Scientist: The target is ORF139, possibly one domain of it.
Target sequence: MERLDRDKALEILNKTSIVLQNQEDFNVSEVRDVYGAKCVTIGYDTEDYFLIYDNNKLTLNSKPNDSGFDNTVTVNSFEDILNTIGEED
Starting nanobody, numbered sequentially along the chain: QVQLQESGGGLVQAGGSLRLSCAASGRTSSIYAMGWFRQAPGKEREFVATVYWSVGYIVYADFVKGRFTLSRDNAKNMVYLQMNSLKPEDTAVYYCGAETRGGYARDAERYAYWGQGTQVTVSS

The predicted pose of the binder on its target:
Amino acid sequence: MERLDRDKALEILNKTSIVLQNQEDFNVSEVRDVYGAKCVTIGYDTEDYFLIYDNNKLTLNSKPNDSGFDNTVTVNSFEDILNTIGEED
Amino acid sequence: QVQLQESGGGLVQAGGSLRLSCAASGRTSSIYAMGWFRQAPGKEREFVATVYWSVGYIVYADFVKGRFTLSRDNAKNMVYLQMNSLKPEDTAVYYCGAETRGGYARDAERYAYWGQGTQVTVSS
């Protein structure tokens, strides 16, 4: 049920890259291909986020570890991304 | 601390327009989102519109249906709510709120700072 259409996911990835790279508070990559997945990296405050489309899910990932990420949140919109990145706690 | 001051409310005929303003002062660098909620007598405070401040991304409640437009003046730490095609159902106290903890900008309970409110009354 948390699966996201590929065209919609690419729309969100592209929007995130374009909108946030124009903002002084963010350090944002272009959309990249990483091991068959689409990825945008987002630096905000003291944290790095990895927006990844893989296995029909779009996830916002942070706190990398040896095998993946300590934090992973499924997102379905640019609003979801802004809510997740901004949250303290 | 963030202080918020609303202005622009009043009495207007149905179909009319009003423009609400909100000025932020104090620790404005802490603002993640800033926007408008409303509360009619006997009802809970209801989301109207907000902007994710640094990004400039705006979200609206479904009932707005293009009748209201939120805008900001970043240099002055102001947000404006242009309210057109007003209906009697829009009658409420309108509150400016500032969200400083990130996320969930539609949820009034996430907002720590509020203005005193400005009354909007729409007569038929």
């Amino acid at each position: 049920m948390e699966r996201l259409d590929r065209d919609k996911a690419l729309e969100i990835l592209n929007k995130t890259s374009i909108v946030l790279q124009n903002q002084e508070d963010f350090n944002v990559s272009e959309v990249r291909d990483v091991y068959g997945a689409k990825c945008v990296t987002i630096g905000y405050d003291t944290e790095d986020y990895f927006l990844i489309y893989d296995n029909n899910k779009l996830t916002l990932n942070s706190k990398p570890n040896d095998s993946g990420f300590d934090n992973t949140v499924t997102v379905n919109s640019f609003e979801d991304i802004l809510n997740t990145i901004g949250e303290e706690d | 601390q963030v202080q918020l001051q609303e202005s622009g409310g009043g009495l207007v005929q149905a179909g009319g327009s009003l423009r609400l303003s909100c000025a932020a002062s104090g620790r404005t660098s802490s603002i993640y989102a800033m926007g408008w909620f409303r509360q009619a007598p006997g009802k809970e405070r209801e989301f109207v519109a907000t902007v994710y401040w640094s990004v400039g991304y705006i979200v609206y409640a479904d009932f707005v249906k293009g009748r209201f437009t939120l805008s900001r003046d970043n240099a002055k730490n102001m947000v404006y709510l242009q309210m057109n095609s007003l209906k009697p159902e829009d009658t409420a106290v309108y509150y400016c709120g500032a969200e400083t903890r990130g996320g969930y900008a539609r949820d009034a309970e996430r907002y720590a700072y509020w203005g005193q409110g400005t009354q909007v009354t729409v007569s038929s």
Every complex and every binding outcome discussed here is computed from models of the target and binder together, not measured.

Scientist: The first candidate carries three replacements. p.Val59Tyr is in CDR2, where Val59 rests against the target's Glu79. p.Thr100His and p.Tyr104His are in CDR3. Thr100 grazes Glu88, while Tyr104 sits against Glu87, hydrogen-bonds to it, and uses its own backbone to bond with Asn83. Weaker or stronger: the binder with all three?

Colleague: Weaker, by prediction, so the starting design stays the parent sequence. The model doesn't place this variant reliably, so its new contacts can't be read. Losing Tyr104's contacts may contribute, but the three changes can't be separated.

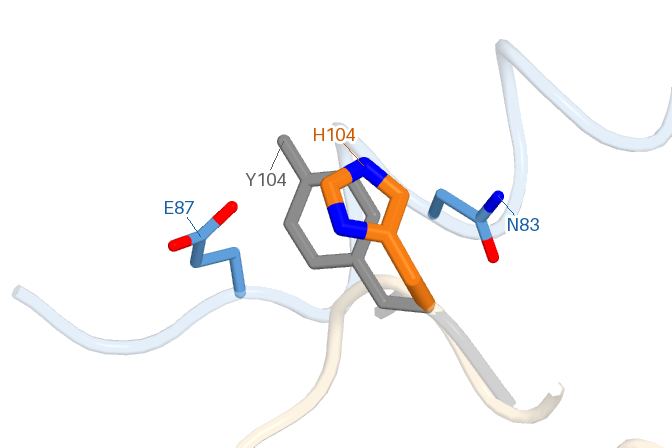
Close-up of p.Tyr104His laid onto the earlier design's pose, with the old side chain gray, the new one orange, and target residues Asn83 and Glu87 blue. In every panel, a dashed line is a polar contact in that particular model; only those that persist from model to model count as bonds in the text.

Scientist: Next is p.Ala108Pro, also in CDR3. Ala108 has no steady contact with the target. Should it go into the affinity-maturation round?

Colleague: Optional; predicted binding is about the same. Pro108 makes no steady contact either, which fits a position away from the interface. Proline is rigid, but the loop seems to accommodate it here. The replacement isn't carried forward.

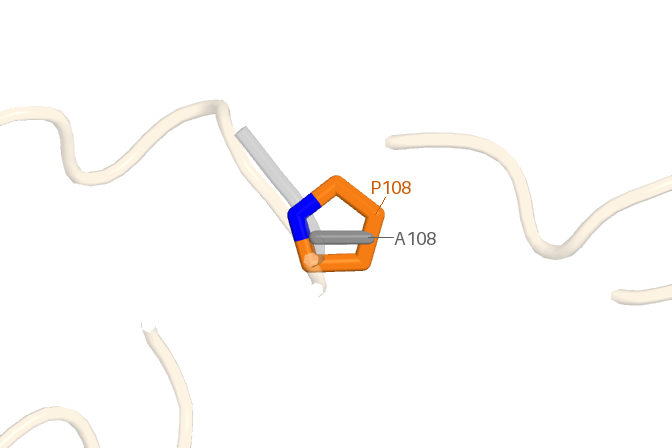
Close-up of p.Ala108Pro, where no target residue is close enough to be drawn.

Scientist: Back to CDR2, with p.Val59Met alone. Val59 still rests against Glu79 in the parent sequence. Is methionine tolerated without loss of affinity?

Colleague: No, some affinity is lost in the prediction, and valine stays. There is no trustworthy placement for Met59. One inference is that the longer, more flexible side chain suits this spot less well than compact valine.

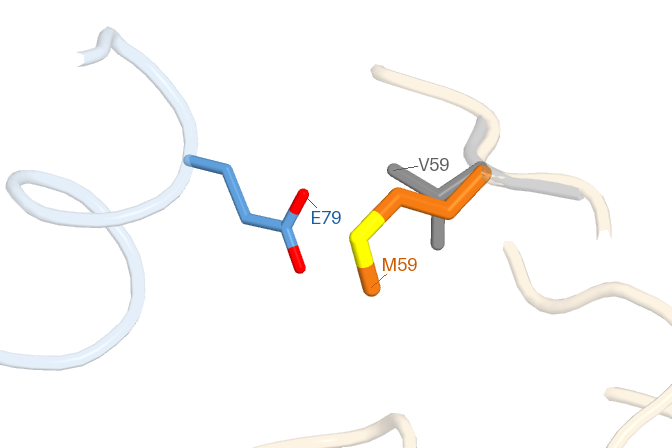
Close-up of p.Val59Met laid onto the earlier design's pose, with the target's Glu79.

Scientist: p.Glu99Lys swaps a negative charge for a positive one in CDR3, at a residue with no steady target contact. Does it do anything to binding at all?

Colleague: Yes, it strengthens it, according to the prediction, and the variant becomes the new parent sequence. Lys99 itself still touches nothing steadily. Elsewhere, Arg101 gains a salt bridge with Glu88, Gly102 pairs backbone to backbone with Gly86, and Tyr32 shifts from Gly86 to Tyr44. Tyr104 loses its backbone bond to Asn83. The likely reason is overall charge: this face of the target is rich in glutamates, which should favor lysine over glutamate.

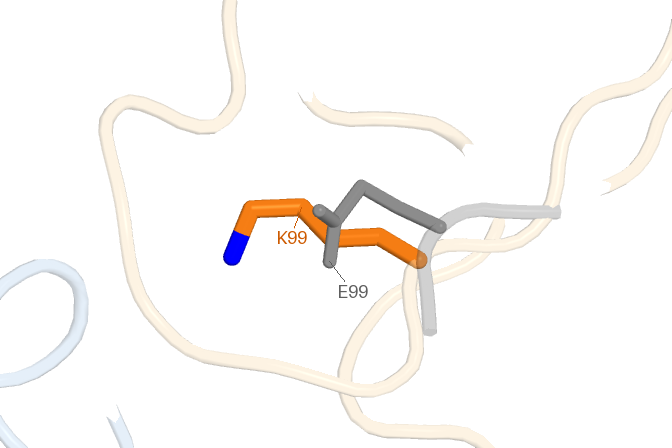
Close-up of p.Glu99Lys, where no target residue is close enough to be drawn.

Scientist: Now three together: p.Tyr52Pro and p.Ser54Ala in CDR2, and p.Arg106Tyr in CDR3. Tyr52 sits against Leu82 and hydrogen-bonds to Asn83, Ser54 hydrogen-bonds to Asp25, and Arg106 forms a salt bridge with Glu79. Weaker or stronger?

Colleague: Much weaker, as modelled; the parent sequence is unchanged. The variant's pose is too uncertain to list new contacts. Each replacement removes a group that was bonding to the target, so the loss is unsurprising, but it can't be pinned on one of them.

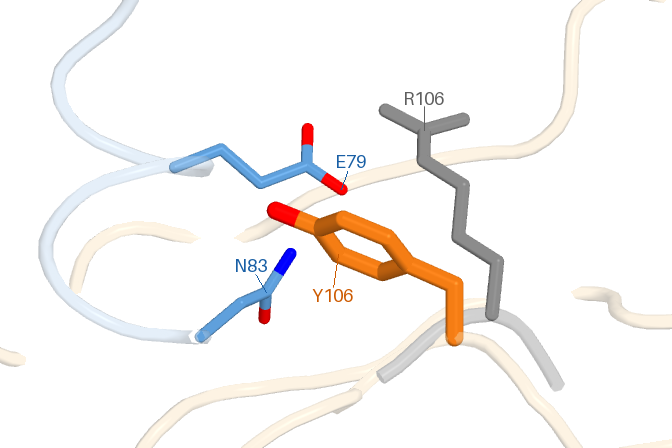
Close-up of p.Arg106Tyr laid onto the earlier design's pose, with target residues Glu79 and Asn83.

Scientist: Then p.Arg106Asn on its own tests that salt bridge with Glu79. Should it go into the affinity-maturation round?

Colleague: No; it seems to undermine binding badly, at least in the prediction. Arg106 stays. The model gives no dependable contacts for Asn106, but asparagine is uncharged and can't replace the salt bridge. That is the simplest explanation.

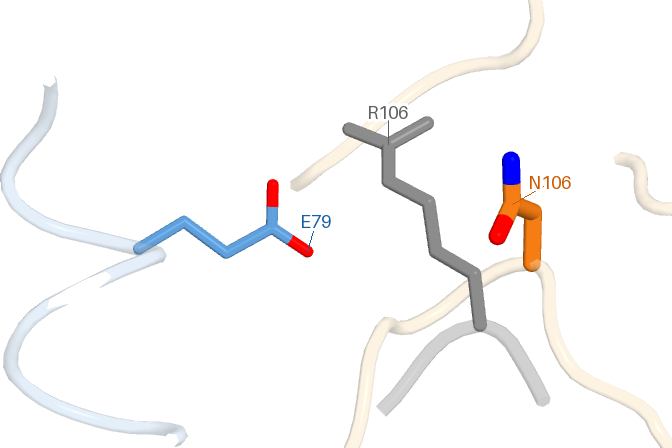
Close-up of p.Arg106Asn, with the target's Glu79.

Scientist: p.Tyr104Asn is next. In the current parent sequence, Tyr104 only grazes Glu79 and Asn83. Is the smaller asparagine tolerated without loss of affinity?

Colleague: Yes, and predicted affinity even improves, so Asn104 is carried forward. It makes only slight contact with Asn83, less than the tyrosine made. The contacts therefore don't explain the gain. Perhaps a large aromatic ring was simply of little use here.

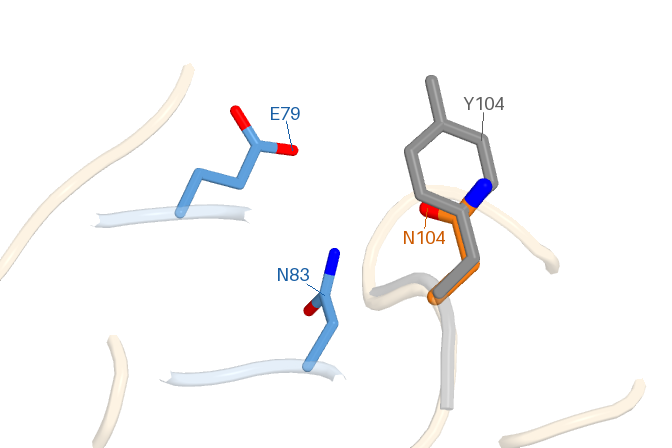
Close-up of p.Tyr104Asn, with target residues Glu79 and Asn83.

Scientist: Another trio: p.Tyr52Arg, p.Arg101Glu and p.Arg110Phe. Tyr52 sits against Leu82 and bonds to Asn83. Over in CDR3, Arg101 lightly touches Gly86 in this model, and Arg110 forms a salt bridge with Glu87. Does the set do anything to binding at all?

Colleague: Yes, it weakens it greatly in the prediction, and none of the three is kept. The new side chains have no reliable position. Two of the replacements take positive charge away from a binder loop facing glutamates, which is a plausible cause, though the set doesn't show how much each contributes.

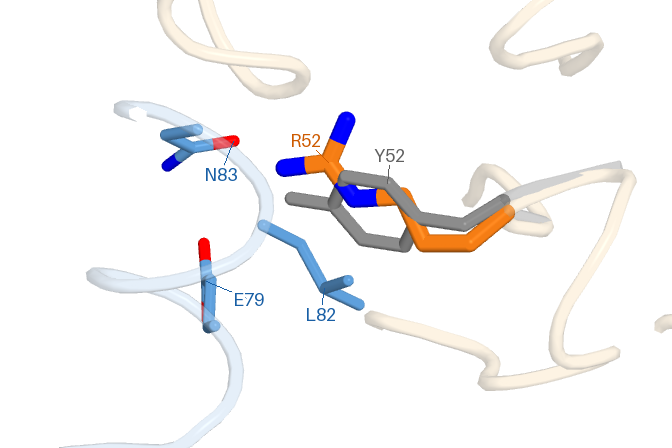
Close-up of p.Tyr52Arg laid onto the earlier design's pose, with target residues Glu79, Leu82 and Asn83.

Scientist: This candidate combines p.Ala33Thr in CDR1, p.Tyr52Phe in CDR2 and p.Asn104Asp in CDR3. Ala33 has no steady contact, Tyr52 has its Leu82 and Asn83 contacts, and Asn104 just reaches Asn83. Weaker or stronger?

Colleague: Stronger, by prediction, and all three enter the parent sequence. Phe52 gives up the hydrogen bond to Asn83 but rests against both Glu79 and Leu82. Thr33 still has no steady contact. Asp104 lies near Glu79, a like charge that should be unfavorable. Phenylalanine's greasy ring suits Leu82, but which replacement brings the gain remains open.

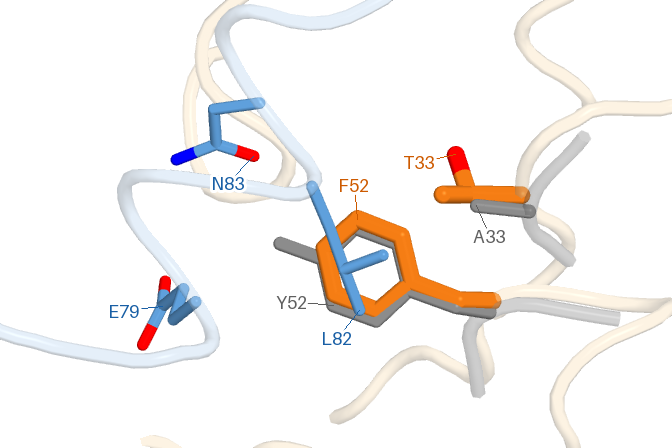
Close-up of p.Tyr52Phe and p.Ala33Thr, with target residues Glu79, Leu82 and Asn83.

Scientist: From that new parent sequence, take p.Tyr32Phe, p.Gly103Ser and p.Asp104Ala. Tyr32, in CDR1, sits against Tyr44 and Leu82, and its side chain bonds to Leu82's backbone. Gly103 pairs backbone to backbone with Asn83, and Asp104 is the residue near Glu79. Should these go into the affinity-maturation round?

Colleague: No; together they seem to undermine binding severely in the model. The parent sequence stands. Phe32 moves onto Gly86, Ser103 only brushes Asn83 and Glu87, and Ala104 brushes Asn83. Phe52 gains contact with Asn83, but Ser54 loses its bond to Asp25, Val55 leaves Phe78, and Arg101 loses its salt bridge with Glu88. Phenylalanine has no hydroxyl to keep Tyr32's hydrogen bond, which may be part of the cost.

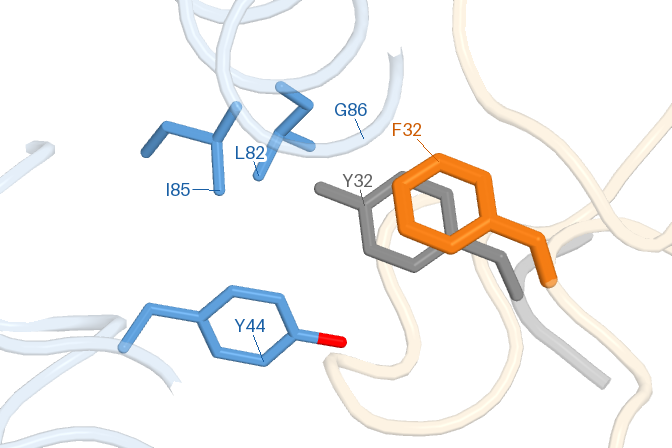
Close-up of p.Tyr32Phe, with target residues Tyr44, Leu82, Ile85 and Gly86.

Scientist: p.Tyr32His, p.Val59Ile and p.Gly102Leu come as a set. Tyr32 has the contacts just described, Val59 rests against Glu79, and Gly102 pairs with Gly86 through backbone on both sides. Is the set tolerated without loss of affinity?

Colleague: No, much of the affinity is lost in the prediction, and nothing is carried forward. The modelled pose is too unsure to read contacts from. Leucine adds bulk where glycine has no side chain, so crowding at 102 is one possibility among the three changes.

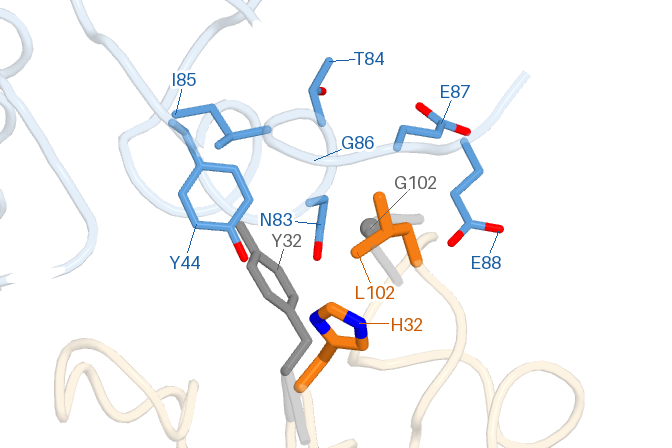
Close-up of p.Gly102Leu and p.Tyr32His, with target residues including Tyr44, Gly86, Glu87 and Glu88.

Scientist: p.Val55Phe is a single replacement in CDR2. Val55 nestles against Leu20, Phe26 and Phe78. Does a bigger greasy side chain do anything to binding at all?

Colleague: Yes, it weakens it substantially, as predicted, so Val55 remains. Phe55 keeps Leu20 and Phe26, adds Gln23 and Leu82, and loses Phe78. Tyr32 also leaves Tyr44, and Ser54 drops its bond to Asp25. Both side chains are hydrophobic, so size is the likelier problem.

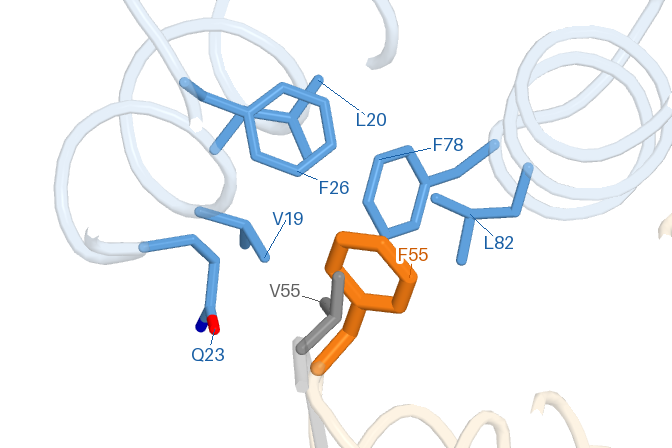
Close-up of p.Val55Phe, with target residues including Leu20, Phe26, Phe78 and Leu82.

Scientist: Now three CDR3 replacements: p.Gly103Ala, p.Arg106Trp and p.Arg110Lys. Gly103 has its backbone pairing with Asn83, Arg106 its salt bridge with Glu79, and Arg110 its salt bridge with Glu87. Weaker or stronger?

Colleague: Far weaker in the prediction, and the parent sequence keeps all three original residues. No new contact can be assigned with confidence. Tryptophan has no charge to offer Glu79, which probably hurts, whereas lysine at least stays positive. The separate effects of Ala103 and Lys110 remain unknown.

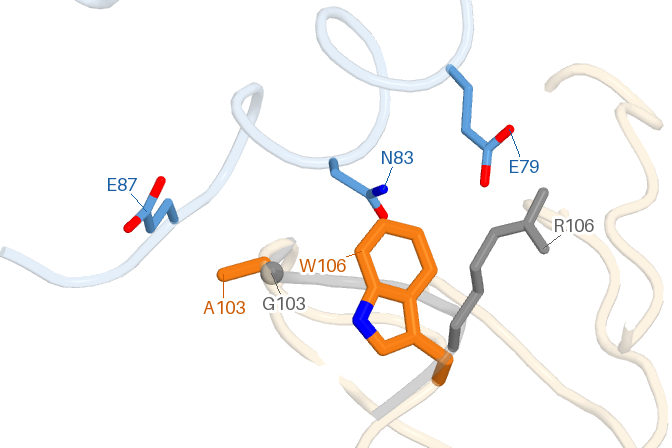
Close-up of p.Gly103Ala and p.Arg106Trp, with target residues Glu79, Asn83 and Glu87.

Scientist: p.Ala105His puts a larger, polar side chain in CDR3. Ala105 bonds to Asn83 through its own backbone. Should the histidine go into the affinity-maturation round?

Colleague: No; it seems to undermine binding strongly, going by the model. Alanine stays. His105 keeps the backbone bond, adds a side-chain bond to Asn83, and rests against Glu79 and Asn83. Tyr57 gains a hydrogen bond to Glu79, and Asp104 is no longer close to that glutamate. Yet Arg106 loses its salt bridge with Glu79, which may outweigh the gains.

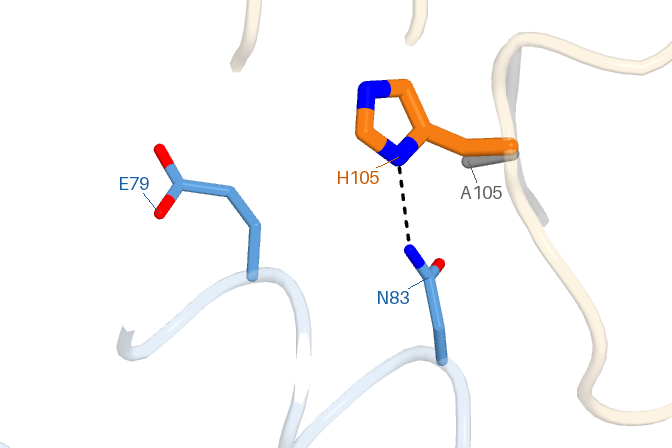
Close-up of p.Ala105His, with target residues Glu79 and Asn83.

Scientist: Three in CDR2: p.Phe52Leu, p.Ser54Arg and p.Tyr57Arg. Phe52 sits against Glu79 and Leu82, Ser54 bonds to Asp25, and Tyr57 covers Phe78, Glu79 and Leu82. Is the group tolerated without loss of affinity?

Colleague: No, the predicted loss is large, and the group is dropped. The variant has no settled pose to interpret. Two aromatic rings disappear from beside greasy target residues, a reasonable suspect. Extra positive charge doesn't rescue the design, even with Asp25 and Glu79 nearby.

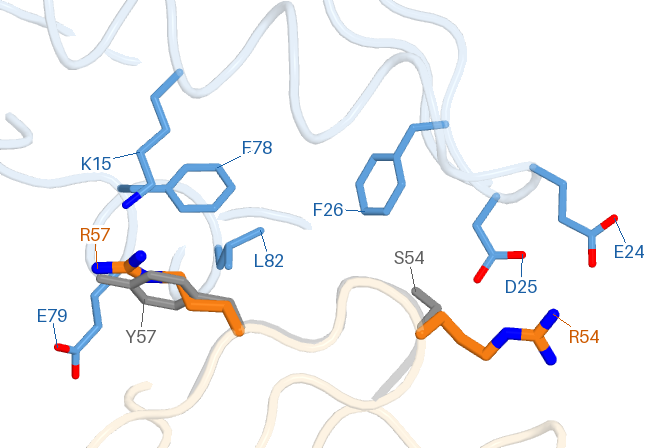
Close-up of p.Tyr57Arg and p.Ser54Arg laid onto the earlier design's pose, with target residues including Asp25, Phe78, Glu79 and Leu82.

Scientist: p.Gly102Thr changes only the glycine whose backbone pairs with Gly86. Does it do anything to binding at all?

Colleague: Yes, it weakens it markedly in the prediction, so Gly102 is retained. Thr102 rests against Ile85 and Gly86, and its side chain bonds to Glu87's backbone, but the backbone pairing with Gly86 is gone. Tyr32 also loses Tyr44, and Ser54 loses Asp25. The added side chain probably disturbs a close backbone fit.

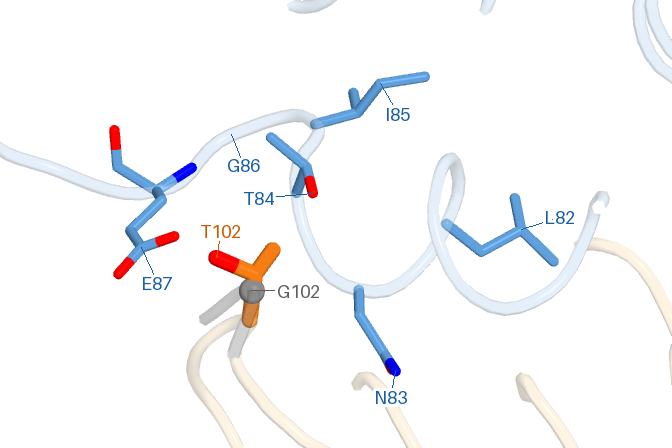
Close-up of p.Gly102Thr, with target residues including Asn83, Ile85, Gly86 and Glu87.

Scientist: p.Tyr32His, p.Phe52Tyr and p.Val55Thr together. Tyr32 contacts Tyr44 and Leu82, Phe52 contacts Glu79 and Leu82, and Val55 fills in against Leu20, Phe26 and Phe78. Weaker or stronger?

Colleague: Much weaker, by prediction, and the parent sequence holds. His32 bonds to the backbones of Leu82 and Ile85. Tyr52 sits against Leu82 and Asn83 and bonds to Asn83. Thr55 reaches only Gln23 and Phe26. Ser54 swaps its Asp25 bond for contact with Phe26, Tyr57 leaves Glu79, and Arg110 loses its salt bridge with Glu87. Threonine is more polar than valine, a poorer match for greasy neighbors, but the blame is shared among three changes.

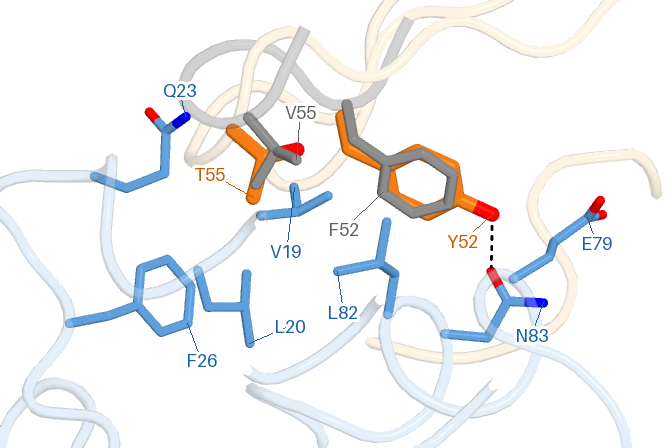
Close-up of p.Val55Thr and p.Phe52Tyr, with target residues including Leu20, Phe26, Leu82 and Asn83.

Scientist: p.Arg101Lys keeps the positive charge. Arg101 lies against Glu88 and forms a salt bridge with it. Should the lysine go into the affinity-maturation round?

Colleague: Optional; predicted binding is about the same, and arginine stays in the parent sequence. Lys101 merely skims Gly86, and Val55 loses its contact with Leu20. Despite the lost salt bridge, keeping a positive charge near the glutamates may be enough.

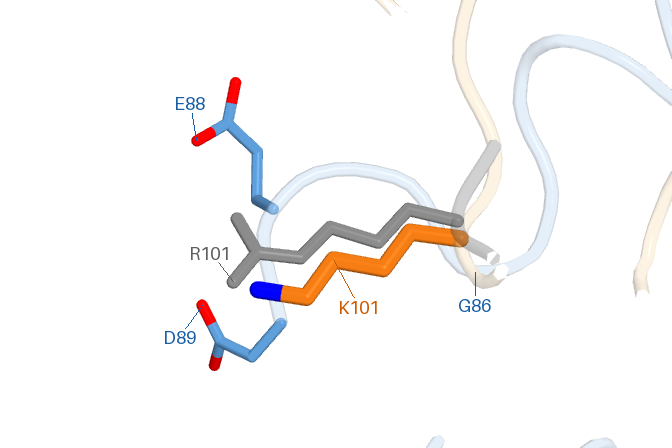
Close-up of p.Arg101Lys, with target residues Gly86, Glu88 and Asp89.

Scientist: p.Ala105Gln revisits the alanine that bonds to Asn83 through its backbone. Is glutamine tolerated without loss of affinity?

Colleague: No, the model predicts a large loss, and alanine stays. Gln105 keeps the backbone bond, hydrogen-bonds to Glu79 and rests against Asn83, while Phe52 also gains contact with Asn83. These contacts look better, so they don't explain the result. The cost of fitting a larger side chain is a tentative guess.

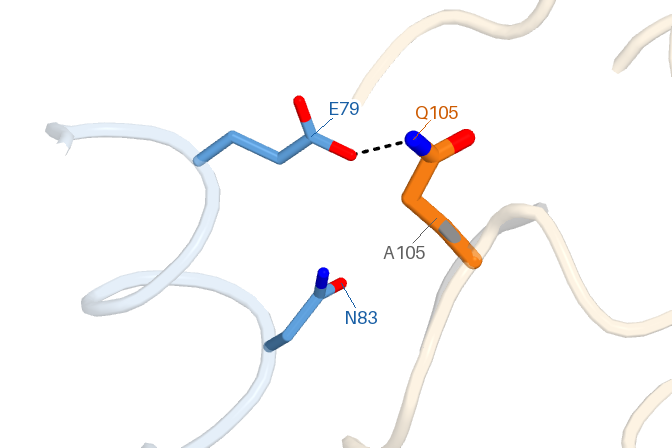
Close-up of p.Ala105Gln, with target residues Glu79 and Asn83.

Scientist: Which design finishes as the overall best?

Colleague: The parent sequence carrying p.Glu99Lys, p.Ala33Thr, p.Tyr52Phe and p.Tyr104Asp, the last reached by way of asparagine. It is predicted to bind far better than the starting design, with moderate confidence in its modelled interface.
Final sequence: QVQLQESGGGLVQAGGSLRLSCAASGRTSSIYTMGWFRQAPGKEREFVATVFWSVGYIVYADFVKGRFTLSRDNAKNMVYLQMNSLKPEDTAVYYCGAKTRGGDARDAERYAYWGQGTQVTVSS

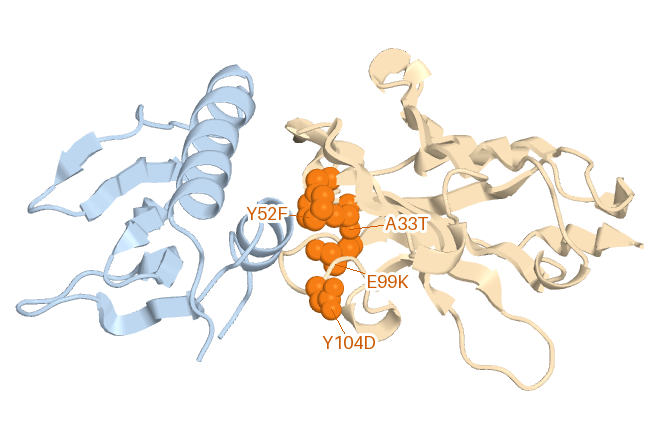
The whole final complex, with the target pale blue, the binder pale orange, and the side chains that differ from the start shown as orange spheres.

Scientist: What does this target want from a binder?

Colleague: The predictions favor positive charge in CDR3 facing Glu79, Glu87 and Glu88. Arg106 is the clearest case, since asparagine alone costs a great deal. Position 101 accepts arginine or lysine, and Lys99 helps without steady contact. Arg110 pairs with Glu87, but it was changed only alongside other residues, so its own weight is uncertain.

Scientist: And the greasy part of the surface?

Colleague: It favors a compact hydrophobic residue at 55, against Leu20, Phe26 and Phe78; phenylalanine alone is too costly there. Aromatic rings look suitable at 32, 52 and 57 around Leu82, though the evidence comes from grouped changes. Valine is preferred to methionine at 59. Ser54's bond to Asp25 looks useful but was never tested alone.

Scientist: What should be avoided?

Colleague: Side chains at 102 and anything larger than alanine at 105, judging by the variants tried: the backbone contacts with Gly86 and Asn83 seem to need small residues. Gly103 probably belongs with them, on grouped evidence only. At 104, asparagine is favored over tyrosine, while aspartate's own effect is unresolved because it sits near Glu79 and arrived with two other changes. Above all, extra contacts don't guarantee a better prediction, as both replacements at 105 show.